The target is a DUF2511 domain-containing protein from Cellulomonas sp. PSBB021, or possibly one domain of it. Its binding site is a largely helical surface where greasy side chains sit among polar ones, bordered by loops.

Target sequence: MFAAVAVLALTSCASESAPTDSISTNGKDLVAAKILEVWPLTVEEGLLECWPDQSVTFTVDDRIYAVNGRARGQLDEHADWADITDIALPGEGVNGSTLDLLDFVSYATNFC

Starting design, a 67-residue minibinder: SLSRRDKRRIIQQVKVLIYDLDVPLENVGRVVYERYVKKLASREAERFLRDALEAARTGDFAPVERQ

Predicted starting complex, target first:
Amino acid sequence: MFAAVAVLALTSCASESAPTDSISTNGKDLVAAKILEVWPLTVEEGLLECWPDQSVTFTVDDRIYAVNGRARGQLDEHADWADITDIALPGEGVNGSTLDLLDFVSYATNFC
Amino acid sequence: SLSRRDKRRIIQQVKVLIYDLDVPLENVGRVVYERYVKKLASREAERFLRDALEAARTGDFAPVERQ
């Protein structure tokens, strides 16, 4: 008769959403490596990061800017992100600011 | 002749303009030509740019990446 067995409930379902590691460099390293002939942003420096999902971000004073298409396609999902074009220098001619970003985005994508 | 480095650069500029900067395909050729290919002064580079633009139109870059 009657052995009562306590069932131990294991509720360890911490979906550990640890921050995904990134690869990073300082904006000054882009100039020092002579990758860019002209710096295309209104800010002088910031942290360029490449994430495992291949998105690239540029962070300035806790403001996160989406750099490549993978990151910019996520703007609706990240209220705290802005488009990198918001801090692009105006440039010259039609689509000048977008054209001045070409070398910056090219380097950022190769960084991955 | 057109170096492998220059080939990779042309392909990269086409891809970045289209996929990362949302430049309409009809404008990409002029942009890459004026900013990069023109100063190579090479008919091979101009032909390669046309091939890269066709790859962008079809969505298949394998032919130009194999060169």
């Amino acid at each position: 008769m009657f052995a009562a067995v306590a069932v131990l409930a294991l509720t360890s379902c911490a979906s550990e959403s640890a921050p995904t590691d990134s690869i990073s460099t300082n904006g000054k390293d882009l100039v020092a490596a002579k990758i860019l002939e002209v710096w295309p942003l209104t800010v002088e420096e910031g942290l360029l990061e490449c994430w495992p999902d291949q998105s690239v971000t540029f962070t300035v004073d806790d403001r996160i800017y989406a750099v490549n298409g993978r990151a910019r396609g996520q703007l609706d999902e990240h209220a705290d992100w802005a488009d990198i074009t918001d801090i692009a220098l105006p440039g010259e001619g039609v689509n000048g600011s977008t054209l001045d970003l070409l070398d910056f985005v090219s380097y950022a994508t190769n960084f991955c | 002749s057109l170096s492998r480095r220059d080939k990779r650069r042309i392909i990269q500029q086409v891809k970045v303009l289209i996929y990362d900067l949302d430049v309409p395909l009809e404008n990409v050729g002029r942009v890459v030509y004026e900013r990069y290919v023109k100063k190579l002064a090479s008919r091979e580079a101009e032909r390669f740019l046309r091939d890269a633009l066709e790859a962008a139109r079809t969505g298949d870059f394998a032919p130009v990446e194999r060169q």

The binder's first helix lies against the target's Leu102, Val105 and Ser106. Near the end of that helix, the binder reaches target Asn68, Gly69 and Arg72, while its second helix meets target Leu99. Each round tries a swap or swaps on the running best. All structures and outcomes here come from computation, not from experiments.

Round 1. True or false: p.Leu21Arg is predicted to outperform the running best, for now the starting design.

Result: False, it falls far behind. Binder Leu21 nestles among the target's Thr98, Leu101 and Leu102, and with arginine there the complex cannot be modelled reliably. A charge is probably too costly to bury in such a greasy spot.

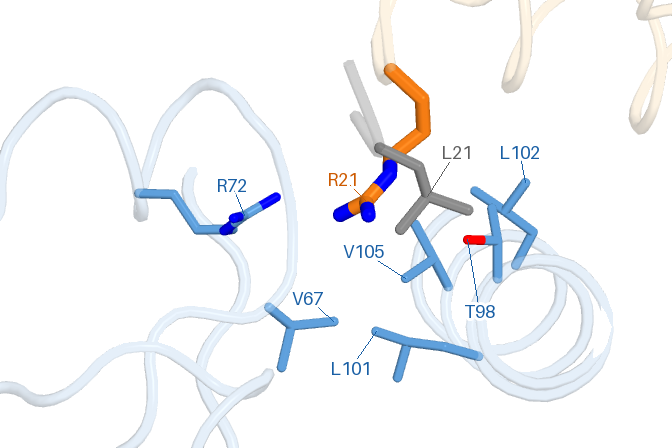
The p.Leu21Arg swap near target Thr98, Leu101 and Leu102, with the old side chain in gray, the new one in orange and target residues in blue. In every panel, a dashed line is a polar contact in that particular model; the description keeps to bonds found in a majority of the models.

Round 2. Is p.Arg9Leu/p.Val16Ala a stronger predicted binder?

Result: No, it is much weaker, with no dependable binding arrangement. In the first helix, Arg9 only grazes target Asp103, whereas Val16 rests against Leu102, Val105 and Ser106. Trimming that central valine is the likelier culprit, though the paired swaps cannot be separated.

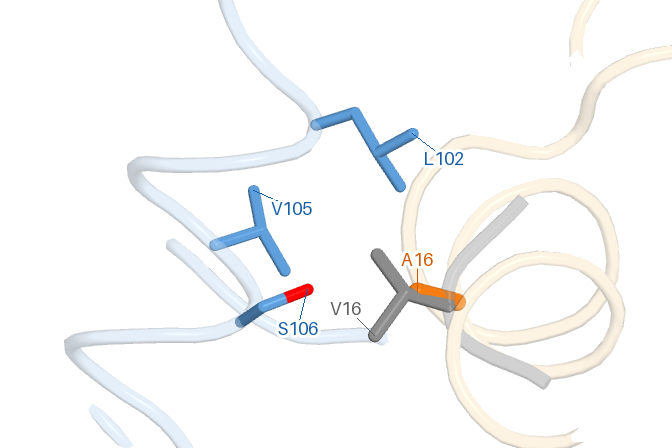
The p.Val16Ala swap beside target Leu102, Val105 and Ser106.

Round 3. Is p.Asp20Ala/p.Arg35Tyr predicted to harm or help the complex?

Result: It is very harmful, and the binder's placement becomes uncertain. Asp20 touches target Asn68 and Val105, hydrogen bonds to the backbone of Gly69, and bonds through its own backbone to Arg72. Alanine cannot supply a side-chain hydrogen bond. Meanwhile, tyrosine removes the charge of Arg35, which sits in the second helix and skims target Leu99, Asp100 and Leu102. Either change could be responsible.

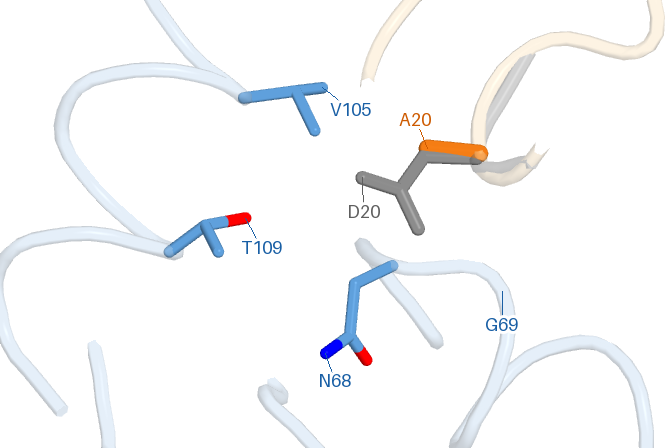
The p.Asp20Ala swap laid onto the earlier design's pose, with target Asn68, Gly69 and Val105.

Round 4. True or false: p.Gln13Tyr would beat the running best in predicted binding.

Result: True, it comes out ahead. Gln13, in the first helix, leans on target Leu102. Tyrosine keeps that contact and adds a hydrogen bond to Asp103. A ring tipped with a hydroxyl seems well suited to a place where a leucine adjoins an acid. Tyr13 is carried forward.

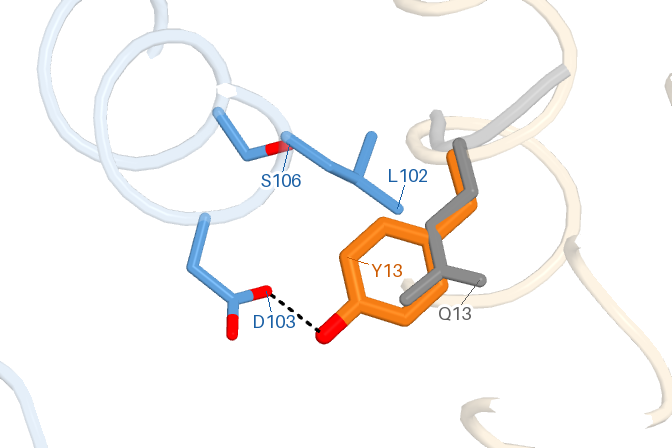
The p.Gln13Tyr swap with target Leu102, Asp103 and Ser106.

Round 5. Is p.Leu17Met expected to bind more strongly?

Result: No, it is a weaker binder. Leucine and methionine both touch target Leu102 from this first-helix position, so the contacts leave the drop unexplained. Leucine's branched shape may simply fit better.

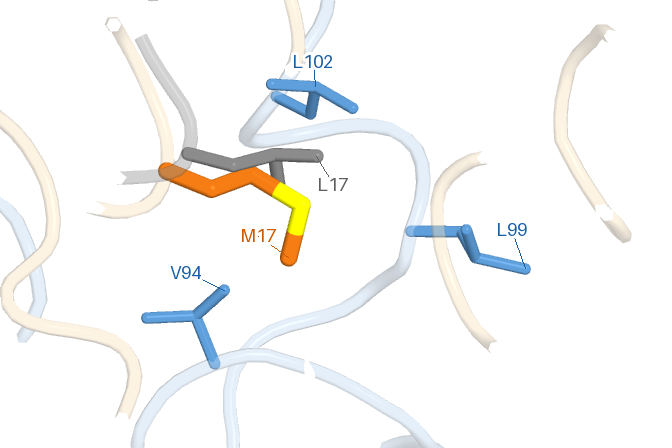
The p.Leu17Met swap near target Val94, Leu99 and Leu102.

Round 6. Does p.Leu17Asp harm or help the modelled complex?

Result: It harms it badly, and no convincing bound structure emerges. The swap puts a short, charged side chain where leucine covered target Leu102. Since methionine does less damage, this position appears to need hydrophobic character first and the right shape second.

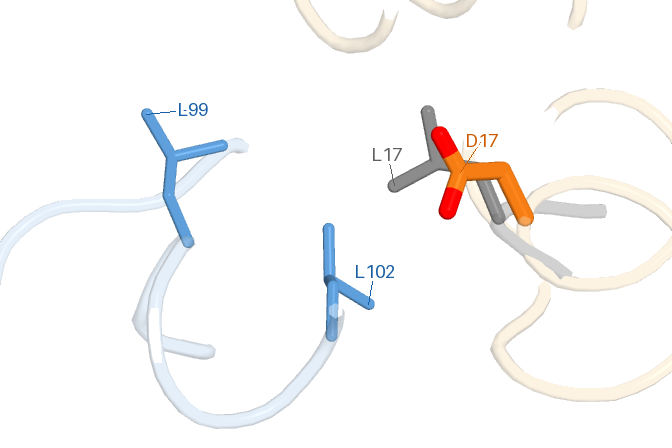
The p.Leu17Asp swap near target Leu99 and Leu102.

Round 7. True or false: p.Gln12Glu/p.Asp20Lys is predicted to outperform the running best.

Result: False, it does far worse and has no trustworthy placement. Gln12, in the first helix, hydrogen bonds to target Asn110 and the backbone of Ser106, and glutamate lacks its ability to donate such bonds. Lysine replaces the compact Asp20 at target Gly69 with a long, positive chain close to Arg72. Both changes could plausibly hurt.

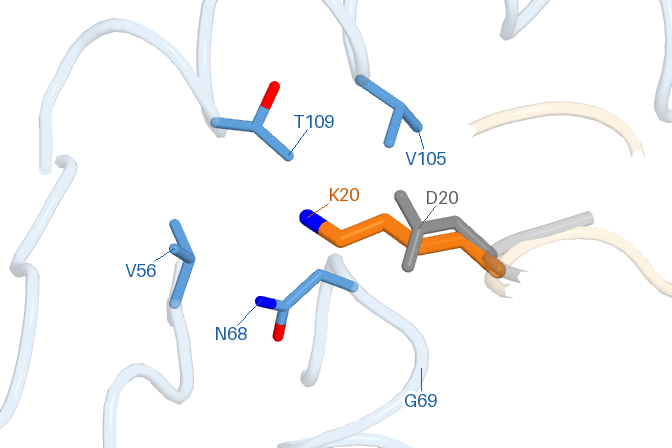
The p.Asp20Lys swap laid onto the earlier design's pose, with target Asn68, Gly69 and Val105.

Round 8. Is p.Leu21Met a stronger predicted binder?

Result: Yes, it is stronger. In the running best, Leu21 touches target Leu101 and Leu102, and methionine extends that reach to Thr98 and Val105. Elsewhere, binder Glu34 picks up a hydrogen bond to target Asn95. Like the arginine tried earlier, methionine is long and flexible, but it is uncharged, which probably lets it settle into this patch. Met21 stays.

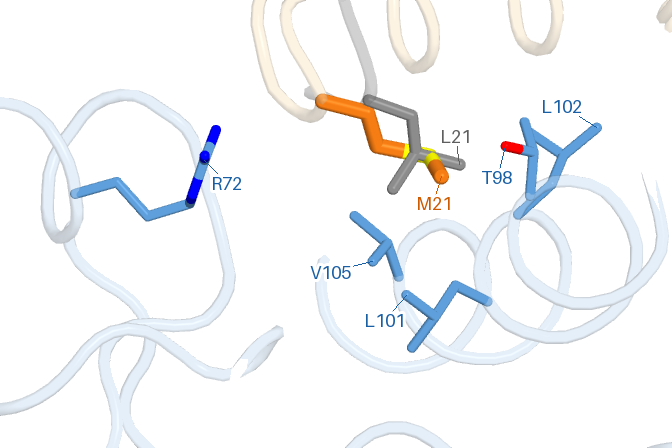
The p.Leu21Met swap among target Thr98, Leu101, Leu102 and Val105.

Round 9. Is p.Arg35Lys predicted to be harmful or helpful?

Result: Helpful. By now Arg35 lies against target Leu99 and Leu102 and forms a salt bridge with Asp103. Lysine preserves all of this and adds a hydrogen bond to the backbone of Leu99. Its smaller charged tip may be easier to position between the acid and the backbone. Lys35 joins the running best.

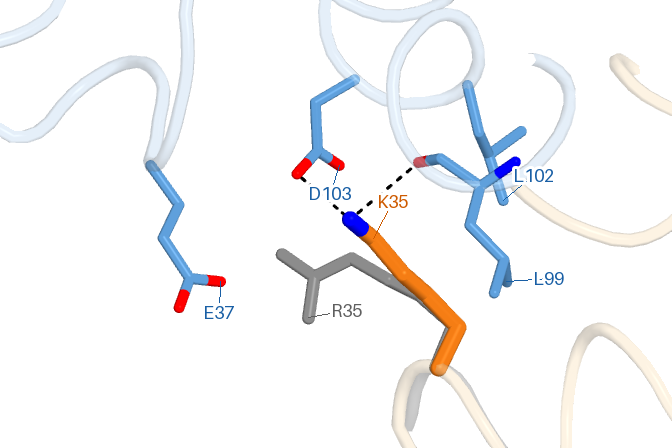
The p.Arg35Lys swap with target Leu99, Leu102 and Asp103.

Round 10. True or false: p.Val16Thr/p.Glu34Gln would bind better than the running best in the prediction.

Result: False, the two roughly tie, and neither swap is kept. Threonine, similar in shape to valine, retains target Leu102 and Val105 and also meets Ser106. In the second helix, Glu34 only brushes target Asn95 and Leu99, and Gln34 finds no lasting partner. Binder Lys35 also loses touch with Leu102. The tie could hide a gain offset by a loss.

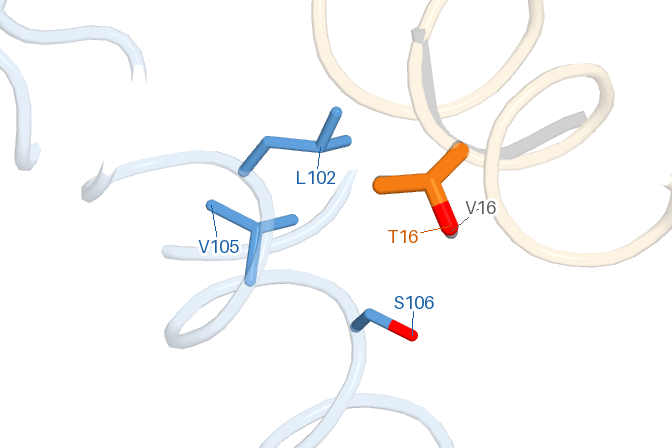
The p.Val16Thr swap beside target Leu102, Val105 and Ser106.

Round 11. Is p.Asp22Ser expected to be a stronger binder?

Result: No, it binds about as well, so Asp22 remains. This residue sits in the loop after the first helix and forms a salt bridge with target Arg72. Serine offers a hydrogen bond instead, suggesting that a polar partner is enough here, even without a charge.

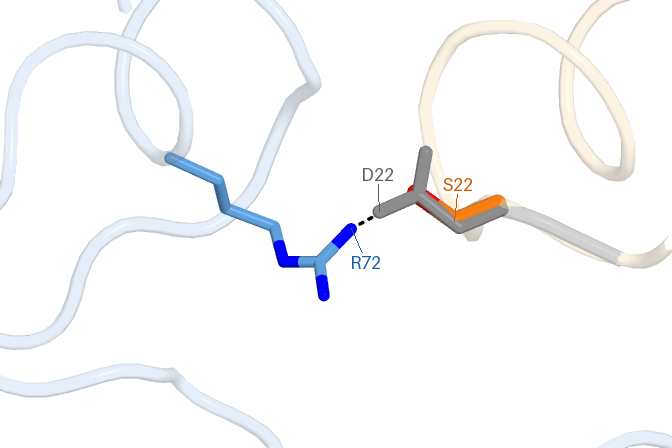
The p.Asp22Ser swap next to target Arg72.

Round 12. Does p.Asp20Ser harm or help the predicted complex?

Result: It harms it. Serine still touches target Asn68 and keeps the hydrogen bonds to the Gly69 backbone and Arg72, but it loses aspartate's snug fit against Gly69 and Val105. Hydrogen bonding alone seems insufficient, so aspartate's size or charge probably matters too.

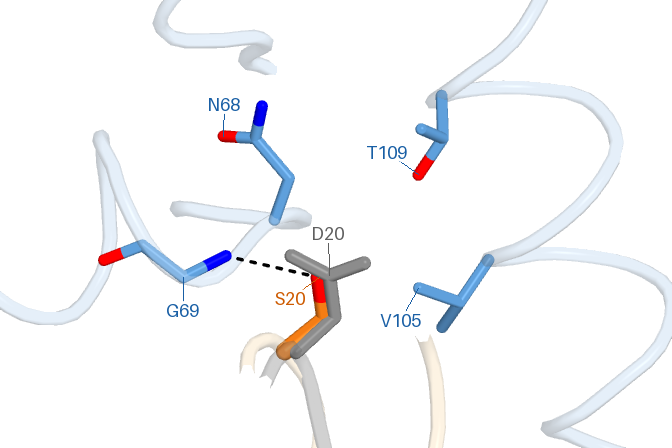
The p.Asp20Ser swap with target Asn68, Gly69 and Val105.

Round 13. True or false: p.Arg9Lys/p.Glu34Gln is predicted to outperform the running best.

Result: True, and both swaps are carried forward. Neither arginine nor lysine at position 9 holds on to the target. Gln34, however, turns glutamate's glancing contacts into hydrogen bonds with target Asn95 and the backbone of Val94, and it rests against Leu99. An amide can donate hydrogen bonds as well as accept them, which may suit this loop. Still, Gln34 makes none of these contacts alongside Thr16 in round 10, and it is never tried alone, so the credit belongs to the pair.

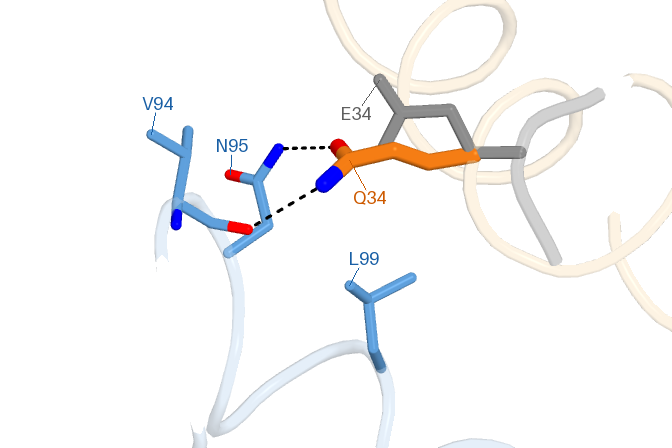
The p.Glu34Gln swap with target Val94, Asn95 and Leu99.

Round 14. Is p.Lys35Arg a stronger binder in the model?

Result: No, it is weaker. Arginine keeps target Leu102 and the Asp103 salt bridge but gives up both the contact with Leu99 and the bond to its backbone. Binder Val16 also slips off target Ser106. Gln12 gains a hydrogen bond to target Asn110 and Val31 reaches Thr98, apparently without compensating. This echoes round 9, suggesting that lysine offers more than its charge.

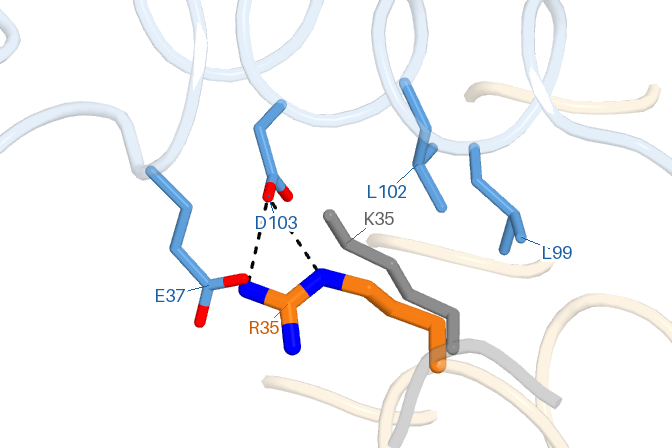
The p.Lys35Arg swap with target Leu99, Leu102 and Asp103.

Round 15. Is p.Tyr13His expected to be harmful or helpful?

Result: Harmful. Histidine still touches target Leu102, but the shorter ring loses Asp103 and the hydrogen bond to it. Binder Lys35 trades its bond to the Leu99 backbone for a salt bridge with target Glu37, and Gln12, Val16 and Val31 shift as in the previous round. Both glutamine and histidine miss the bond to Asp103, so tyrosine's reach is probably its advantage.

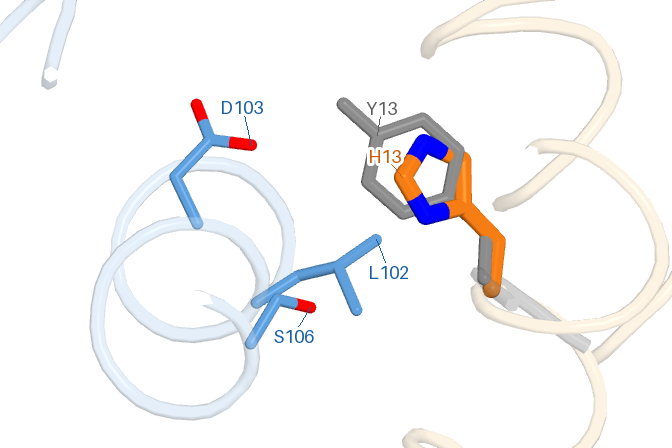
The p.Tyr13His swap with target Leu102, Asp103 and Ser106.

Round 16. True or false: p.Val23Ala would beat the running best in predicted binding.

Result: False, it underperforms. Val23, in the binder's loop, makes only faint contact with target Thr98, and alanine makes none that lasts. So small a loss hardly explains the outcome, though valine may also help shape the loop.

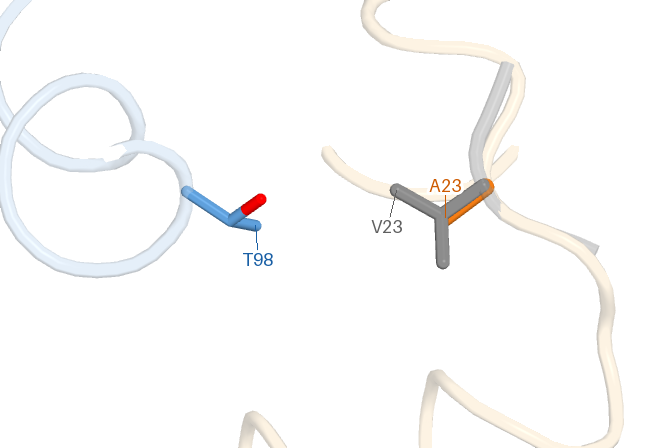
The p.Val23Ala swap near target Thr98.

Round 17. Is p.Gln12Leu/p.Val23Arg a stronger predicted binder?

Result: No, it is weaker. Gln12 now only grazes target Ser106 and Asn110, and leucine sits more firmly against Ser106. Likewise, Arg23 lies closer against Thr98 than valine does. The added contact does not account for the decline, and neither swap can be singled out.

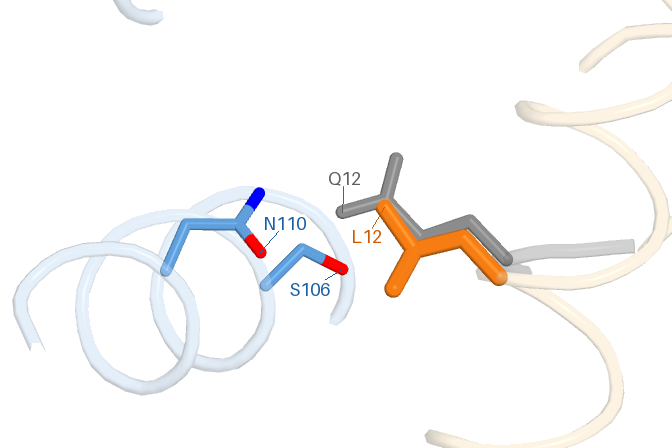
The p.Gln12Leu swap near target Ser106 and Asn110.

The overall best is the design from round 13, carrying p.Arg9Lys/p.Gln13Tyr/p.Leu21Met/p.Glu34Gln/p.Arg35Lys. It is predicted to bind far better than the start, and its interface is modelled with confidence.

Final sequence: SLSRRDKRKIIQYVKVLIYDMDVPLENVGRVVYQKYVKKLASREAERFLRDALEAARTGDFAPVERQ

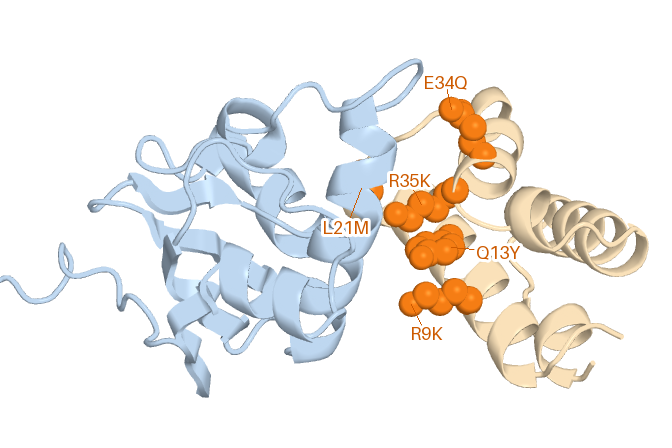
The whole final complex, with the target in pale blue, the binder in pale orange and side chains that differ from the start as orange spheres.

So what does this target want? The predictions favor hydrophobic cover for its Leu102 and the surrounding patch. On the binder, that means leucine at 17, flexible methionine at 21 and a valine-sized side chain at 16.

Around that core, they favor polar groups with the right reach. Binder Tyr13 and Lys35 each cover target Leu102 while engaging Asp103, and lysine also bonds to the Leu99 backbone. Asp20 fits against target Asn68 and Gly69, while either aspartate or serine at 22 can partner Arg72. Gln34 links to the target's Val94 and Asn95, though its predicted benefit appears only together with Lys9.

The predictions argue most strongly against putting a charge into the core at binder positions 17 or 21. They also discourage shrinking Tyr13, Asp20 or Val23, and treating similar residues as interchangeable: methionine is favored over leucine at 21 but not at 17, and arginine falls short of lysine at 35.